Side-chain changes in a minibinder against a MarR family regulator

The target is a DNA-binding transcriptional regulator of the MarR family from Microbacterium sp. cf046.

Target sequence: MATSGSEWLDGIAYRIWLTSQSVGARFVEVVEHPDVTVTQLGLAVHLDELGAMSASDLSRILKITPQGVSKALRQLEVLGWVSRSPHPDHGRIILFEITDAGRAIALQGRHDAARANREIETLLQAFDLSTLQAALSAVRRGLDQKGKDAGLNE

Starting binder: MRDLSPEAREILSDHADVSDRYERAIDRIERRGLASPEEIEAMREQLQQNNEQFLLFSLQFLR

Here is the predicted structure of the unmutated complex.
């Protein structure tokens, strides 16, 4: 439903949310692989960037539940994209590391995500992207500060 | 763990800040009894989905 010009100011939170949903759907459409979920692919790419990591550290750094991390690592291991090894200094800790096969898939995922992002940049070509980025950052940082201020009354 | 580029470190830090804020909001609602256990679980599931979307949206920044 179209709204009047003054109503766009009243709908900014809704419009941000709706836009994020459209972007998310497009990334899923572009960055899919027949053998894995988006979550599994994303974990593989992050493991490639982070280097050898325990499941516990992956969960903590990425904010994914331990169950979600364990499930993804099992599938990636079955596919041969991730291998495990004992931690060199703490023998009871298992480290996971991307394999050469996994790295090839991770590179494809990065390329596909970059393509989806360029599609969005093209849609925005009439606008100043740096101003848009600054505006979105201002909203995020400002809301984070208000959340910290509200937490002081707990 | 590998040394992260400044960009990768910033992206992970920003994600953690937003994710932690979301989780604290859920915890506050739960402590105050403002939602049923089922509603709290749904909020936690939504947070997990948001964190999984971080994996997808951040792919282009990792090398």

All structures and binding outcomes here were predicted from models of the binder with its target, and none was measured.

The first mutant combined D20A and R28Q in the binder's first helix. Asp20 had formed a salt bridge with target Lys63, and Arg28 had rested against target Glu154. The mutant was a poorer predicted binder than its parent, the starting design, and could not be placed reliably. Both changes removed a charge facing an opposite one, so either loss may have mattered.

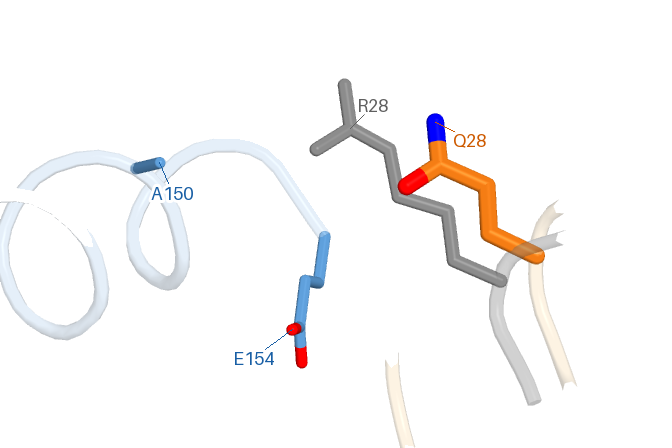
R28Q near target Ala150 and Glu154, with the old side chain gray, the new one orange and target residues blue. Each close-up shows one of several predicted models, with close polar atoms joined by dashes; the text counts only contacts that most of the models share.

The next mutant carried M1L and Q48R. Met1, in the binder's opening loop, had touched target Leu50 and Met53, while Gln48, in the second helix, had met target Ile64 and hydrogen-bonded to the Thr65 backbone. The pair was predicted to weaken binding. Leu1 reached only Met53, Arg48 brushed Thr65 without the bond, and binder His15 lost its own backbone bond, suggesting a looser fit.

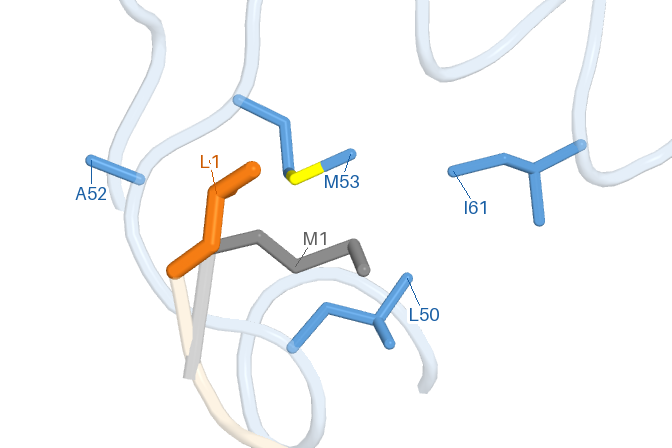
M1L beside target Leu50, Met53 and Ile61.

E52R and F57G both altered the second helix. Glu52 had hydrogen-bonded to target Thr39 and touched Ile64, and Phe57 had covered target Val23, Gly24 and Phe27. The changes were predicted to be tolerated, without gain, and the parent was kept. Arg52 still lay against Thr39 and Ile64, while Gly57 only grazed Phe27. Neither the bond nor the ring seemed essential, though new contacts elsewhere may have compensated.

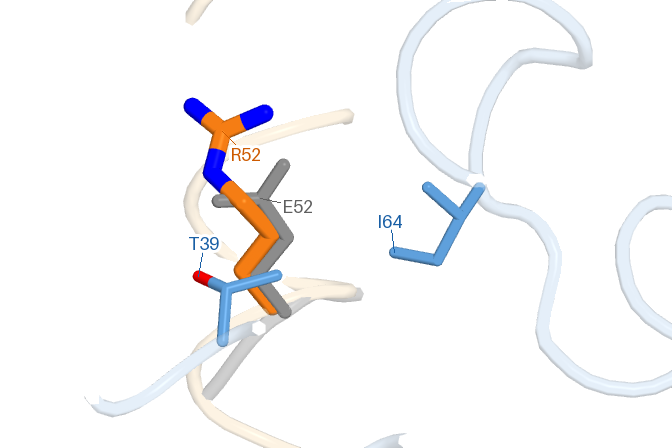
E52R beside target Thr39 and Ile64.

L4N and L56K replaced leucines. Leu4 had lain against target Glu49 and Leu50, and Leu56 among target Phe27, Val28, Val31 and Val38. This mutant underperformed badly in silico and had no dependable bound model. Putting a charge into the hydrophobic patch around position 56 was a plausible cause, although Asn4 could have contributed.

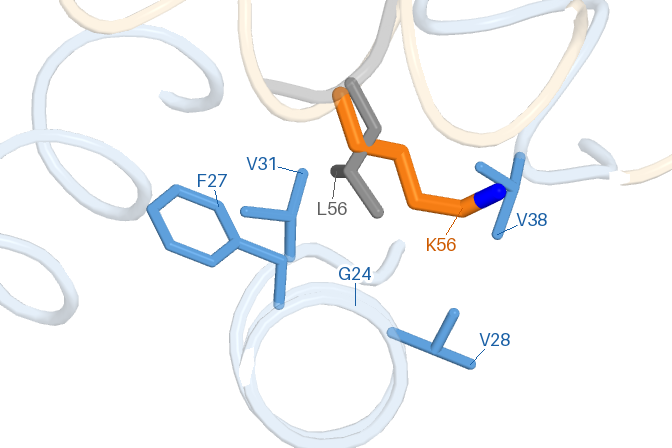
L56K with target Phe27, Val28, Val31 and Val38.

D20M, Q48R and S58R came together. Binder Asp20 had paired with target Lys63, Gln48 had bonded to the target's Thr65 backbone, and Ser58 to target His46. The combination was predicted to be severely damaging, and its position on the target was uncertain. Losing these polar anchors, or crowding His46 with a long arginine, might explain it.

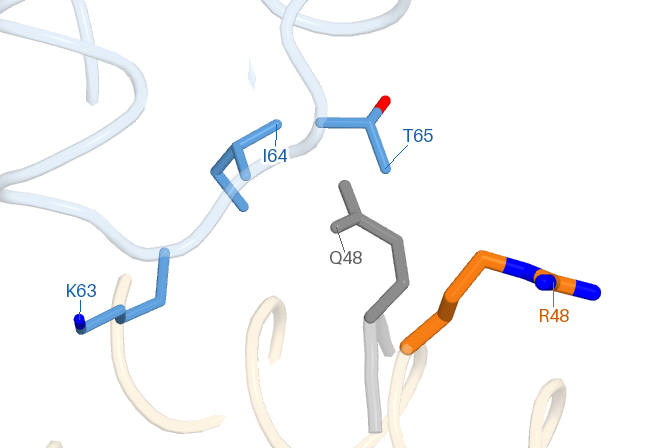
Q48R near target Lys63, Ile64 and Thr65.

Next came R31L, E52T and R63D. Binder Arg31 had formed a salt bridge with target Glu154, Glu52 had bonded to target Thr39, and the backbone of the terminal Arg63 to target Glu49. The result was a poorer predicted binder. Leu31 had no lasting contact, and Thr52 and Asp63 only skimmed the surface. Threonine may have been too short, and aspartate a poor neighbor for the acidic Glu49.

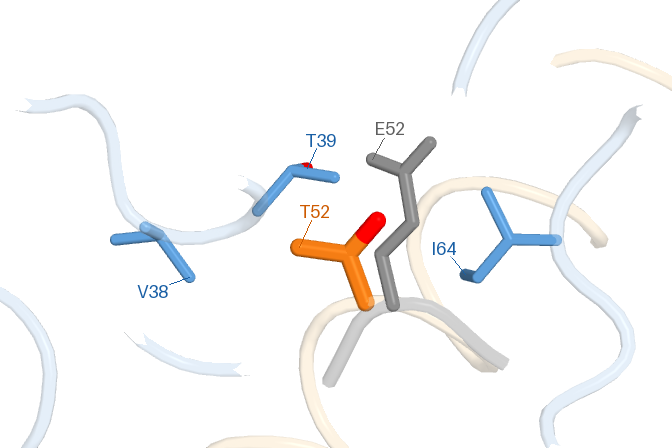
E52T with target Val38, Thr39 and Ile64.

Another mutant paired L12Y with L59A. Leu12, in the first helix, had touched target Ile61, and Leu59, in the second, target Val45 and Ala113. It outperformed the parent in silico and replaced it. Tyr12 hydrogen-bonded to target His46 and spread across Leu50, Ile61 and Leu62, while Ala59 kept only Val45. A ring with a polar tip probably suited this hydrophobic patch bordered by a histidine, though the smaller residue at 59 may also have helped.

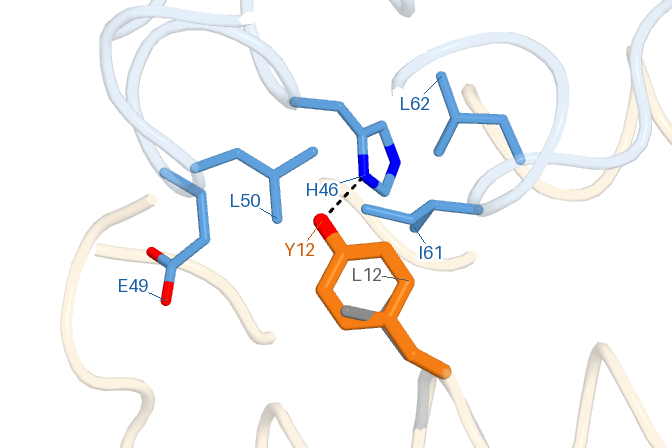
L12Y among target His46, Leu50, Ile61 and Leu62.

On this parent, A16D and Q60R were tested. Ala16, in the first helix, had only grazed target Lys63, and Gln60, in the closing loop, had rested on target Ala113, Ala114 and Asn117. Together they were predicted to be damaging. Asp16 gained a salt bridge to Lys63, but Arg60 kept only Asn117. The new ion pair apparently did not offset the lost packing, or perhaps the added positive charge near the target's arginines.

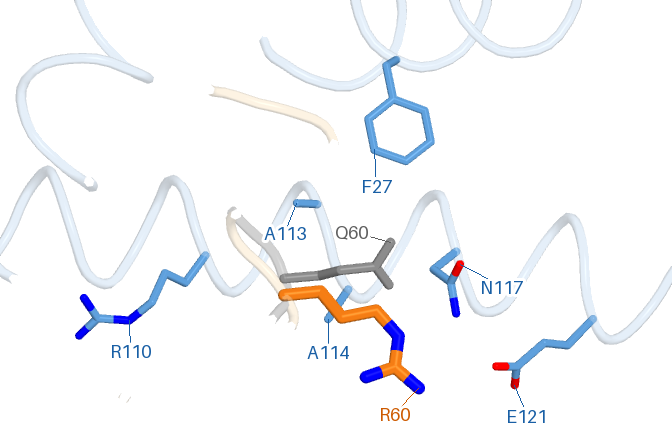
Q60R near target Arg110, Ala113, Ala114 and Asn117.

H15F and V18L lay in the first helix. His15 had hydrogen-bonded to the backbone of target Leu62, and Val18 had been at the fringe of target Asp144. The mutant underperformed in silico. Phe15 touched Leu62 and Lys63, and Leu18 remained peripheral. The likeliest cost was the hydrogen bond, which a phenyl ring cannot supply.

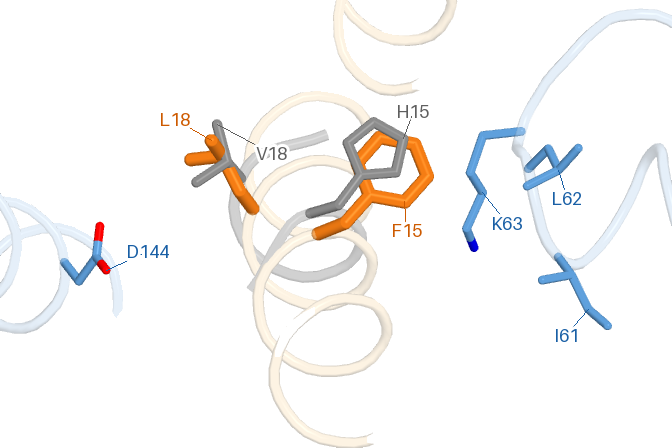
H15F and V18L with target Leu62, Lys63 and Asp144.

R2Y, A16Y and Q48T followed. Binder Arg2 had bonded to the target backbone at Asp48, Glu49 and Leu50, Ala16 had sat near target Lys63, and Gln48 had bonded to the Thr65 backbone. The set was predicted to weaken binding greatly. Tyr16 found a bond to the target's Leu62 backbone, but Tyr2 merely leaned on Leu50 and Thr48 hardly reached Thr65. Binder Met1 and Leu4 also lost contacts, suggesting that the opening loop had come loose.

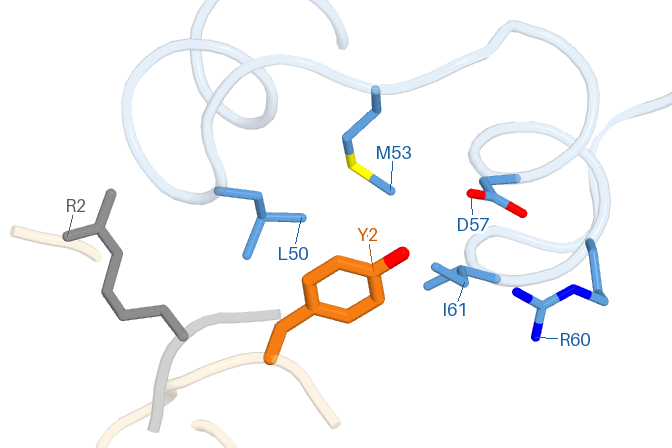
R2Y near target Leu50, Met53 and Ile61, with the old binder laid onto the new pose.

Y12L, a reversion, was combined with Q60F. Tyr12 had bonded to target His46 and covered Leu50, Ile61 and Leu62, and Gln60 had met target Ala113, Ala114 and Asn117. This was a far poorer predicted binder. Leu12 made only glancing contacts, and Phe60 kept the alanines but left Asn117. Both sites lost a polar group, and either loss could have been responsible.

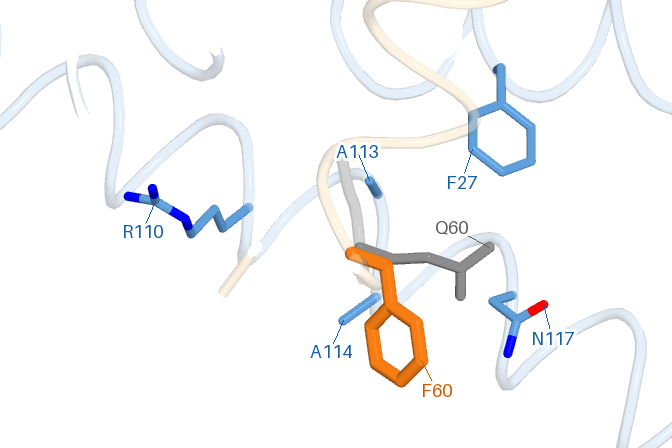
Q60F beside target Ala113, Ala114 and Asn117.

A59L, another reversion, came with Q60L. Ala59 had touched target Val45, and Gln60 the same target alanines and Asn117. The pair was predicted to be very damaging. Leu59 regained Ala113 and Leu60 reached target Phe27, yet binder Tyr12 and His15 lost their hold on target Leu62. The added hydrophobic bulk may have shifted the binder at the expense of its first helix.

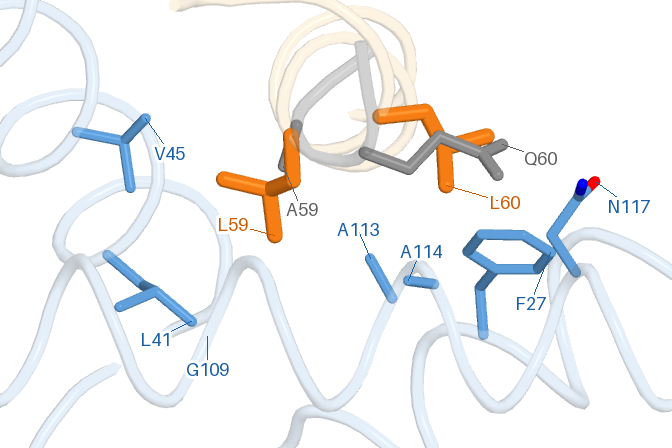
A59L and Q60L with target Phe27, Val45, Ala113 and Asn117.

Y22R, F57M and Q60E were then combined. Binder Tyr22 had made no stable target contact, Phe57 had covered target Val23, Gly24 and Phe27, and Gln60 had lain against target Ala113, Ala114 and Asn117. The mutant was predicted to strengthen binding and became the parent. Arg22 stayed clear of the target, Met57 kept Val23 and Phe27, and Glu60 hydrogen-bonded to Asn117. Binder Leu56 also shifted toward target Leu41 and Gly109. An acid near the target's arginines and a flexible methionine were both plausible gains, but neither was tested alone.

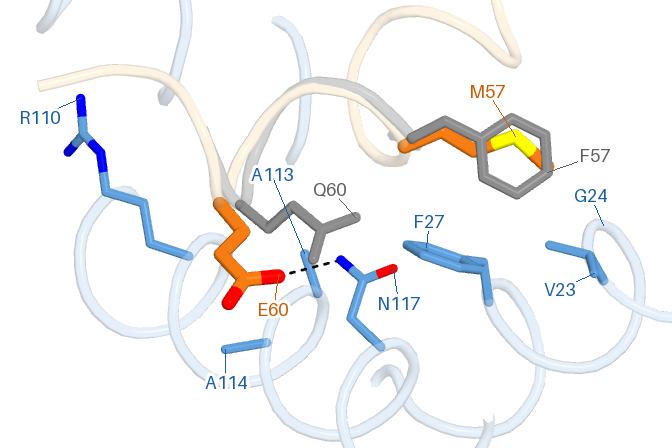
Q60E and F57M with target Val23, Phe27, Ala114 and Asn117.

L56E and M57W altered neighbors in the second helix. Leu56 had nestled against target Phe27, Val38, Leu41 and Gly109, and Met57 against target Val23 and Phe27. The mutant underperformed severely in silico, with no trustworthy placement. As with Lys56, a charge in this hydrophobic patch was the likely fault, though tryptophan's bulk could have added to it.

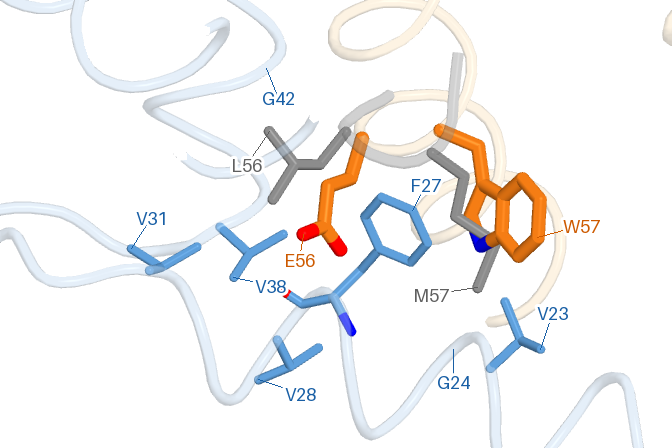
L56E and M57W near target Val23, Phe27, Val31 and Val38.

E7R and E39Q changed one residue in each helix, neither of which had steadily contacted the target. The pair was predicted to be advantageous and was carried forward. The new side chains also stayed off the target, while binder Phe61 gained contact with target Asn117. The contacts did not clearly explain the gain, which might have reflected the binder's more positive charge.

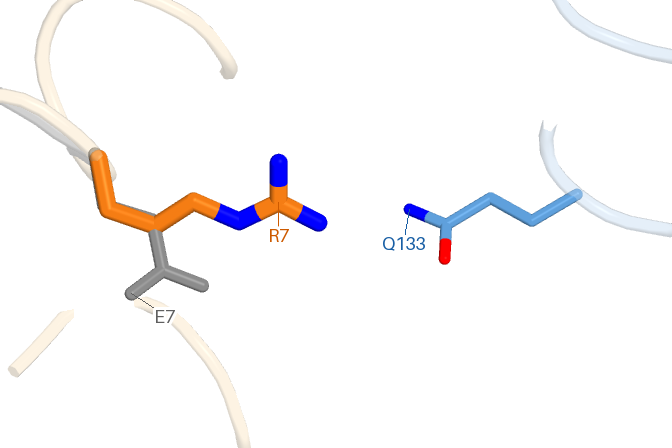
E7R with target Gln133.

H15F returned alongside R28H and E52P. Binder His15 had bonded to the target's Leu62 backbone, Arg28 no longer had a steady partner, and Glu52 had bonded to target Thr39. The outcome was a much poorer predicted binder. Phe15 again lacked the bond, His28 stayed away from the target, and Pro52 scarcely met Val38 and Thr39. Proline probably disturbed the second helix, where Gln48 also lost its bond to target Thr65.

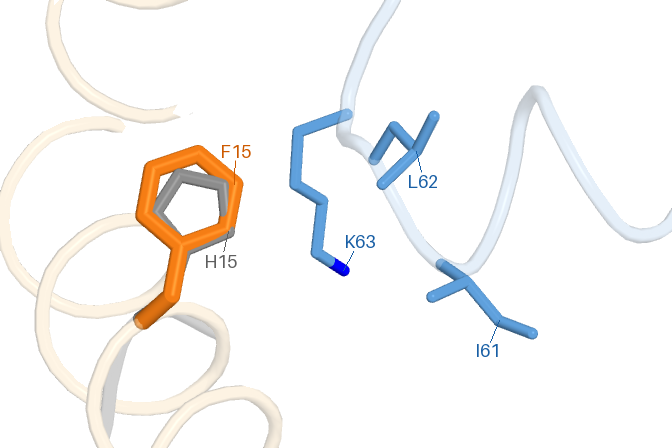
H15F beside target Ile61, Leu62 and Lys63.

The best design overall carried E7R, L12Y, Y22R, E39Q, F57M, L59A and Q60E. It was a far better predicted binder than the start, with a confidently modeled interface.

Final binder: MRDLSPRAREIYSDHADVSDRRERAIDRIERRGLASPEQIEAMREQLQQNNEQFLLMSAEFLR

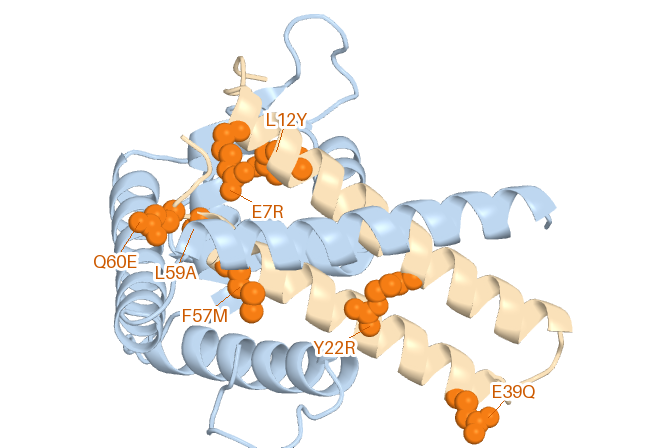
The final complex, with the target pale blue, the binder pale orange and side chains that differ from the start as orange spheres.

Because changes always came in groups, the lessons for single positions are inferences. The predictions favored tyrosine at binder position 12, reaching target His46 and the hydrophobic residues beside it, and leucine at 56 against target Phe27 and Val38, followed by methionine at 57 and a small residue at 59. At 60 they favored glutamate, which in the final model bonded to target Asn117 and formed a salt bridge with Arg118. They also favored keeping the binder's Arg2, His15 and Gln48, which bonded to the target backbone, Asp20 opposite target Lys63, Ser58 beside target His46, and a long side chain at 52.

The predictions disfavored mutants with a charge at 56, an arginine or hydrophobic residue at 60, or threonine or proline at 52. Above all, they suggested avoiding the trade of a hydrogen bond to the target's backbone for extra hydrophobic contact.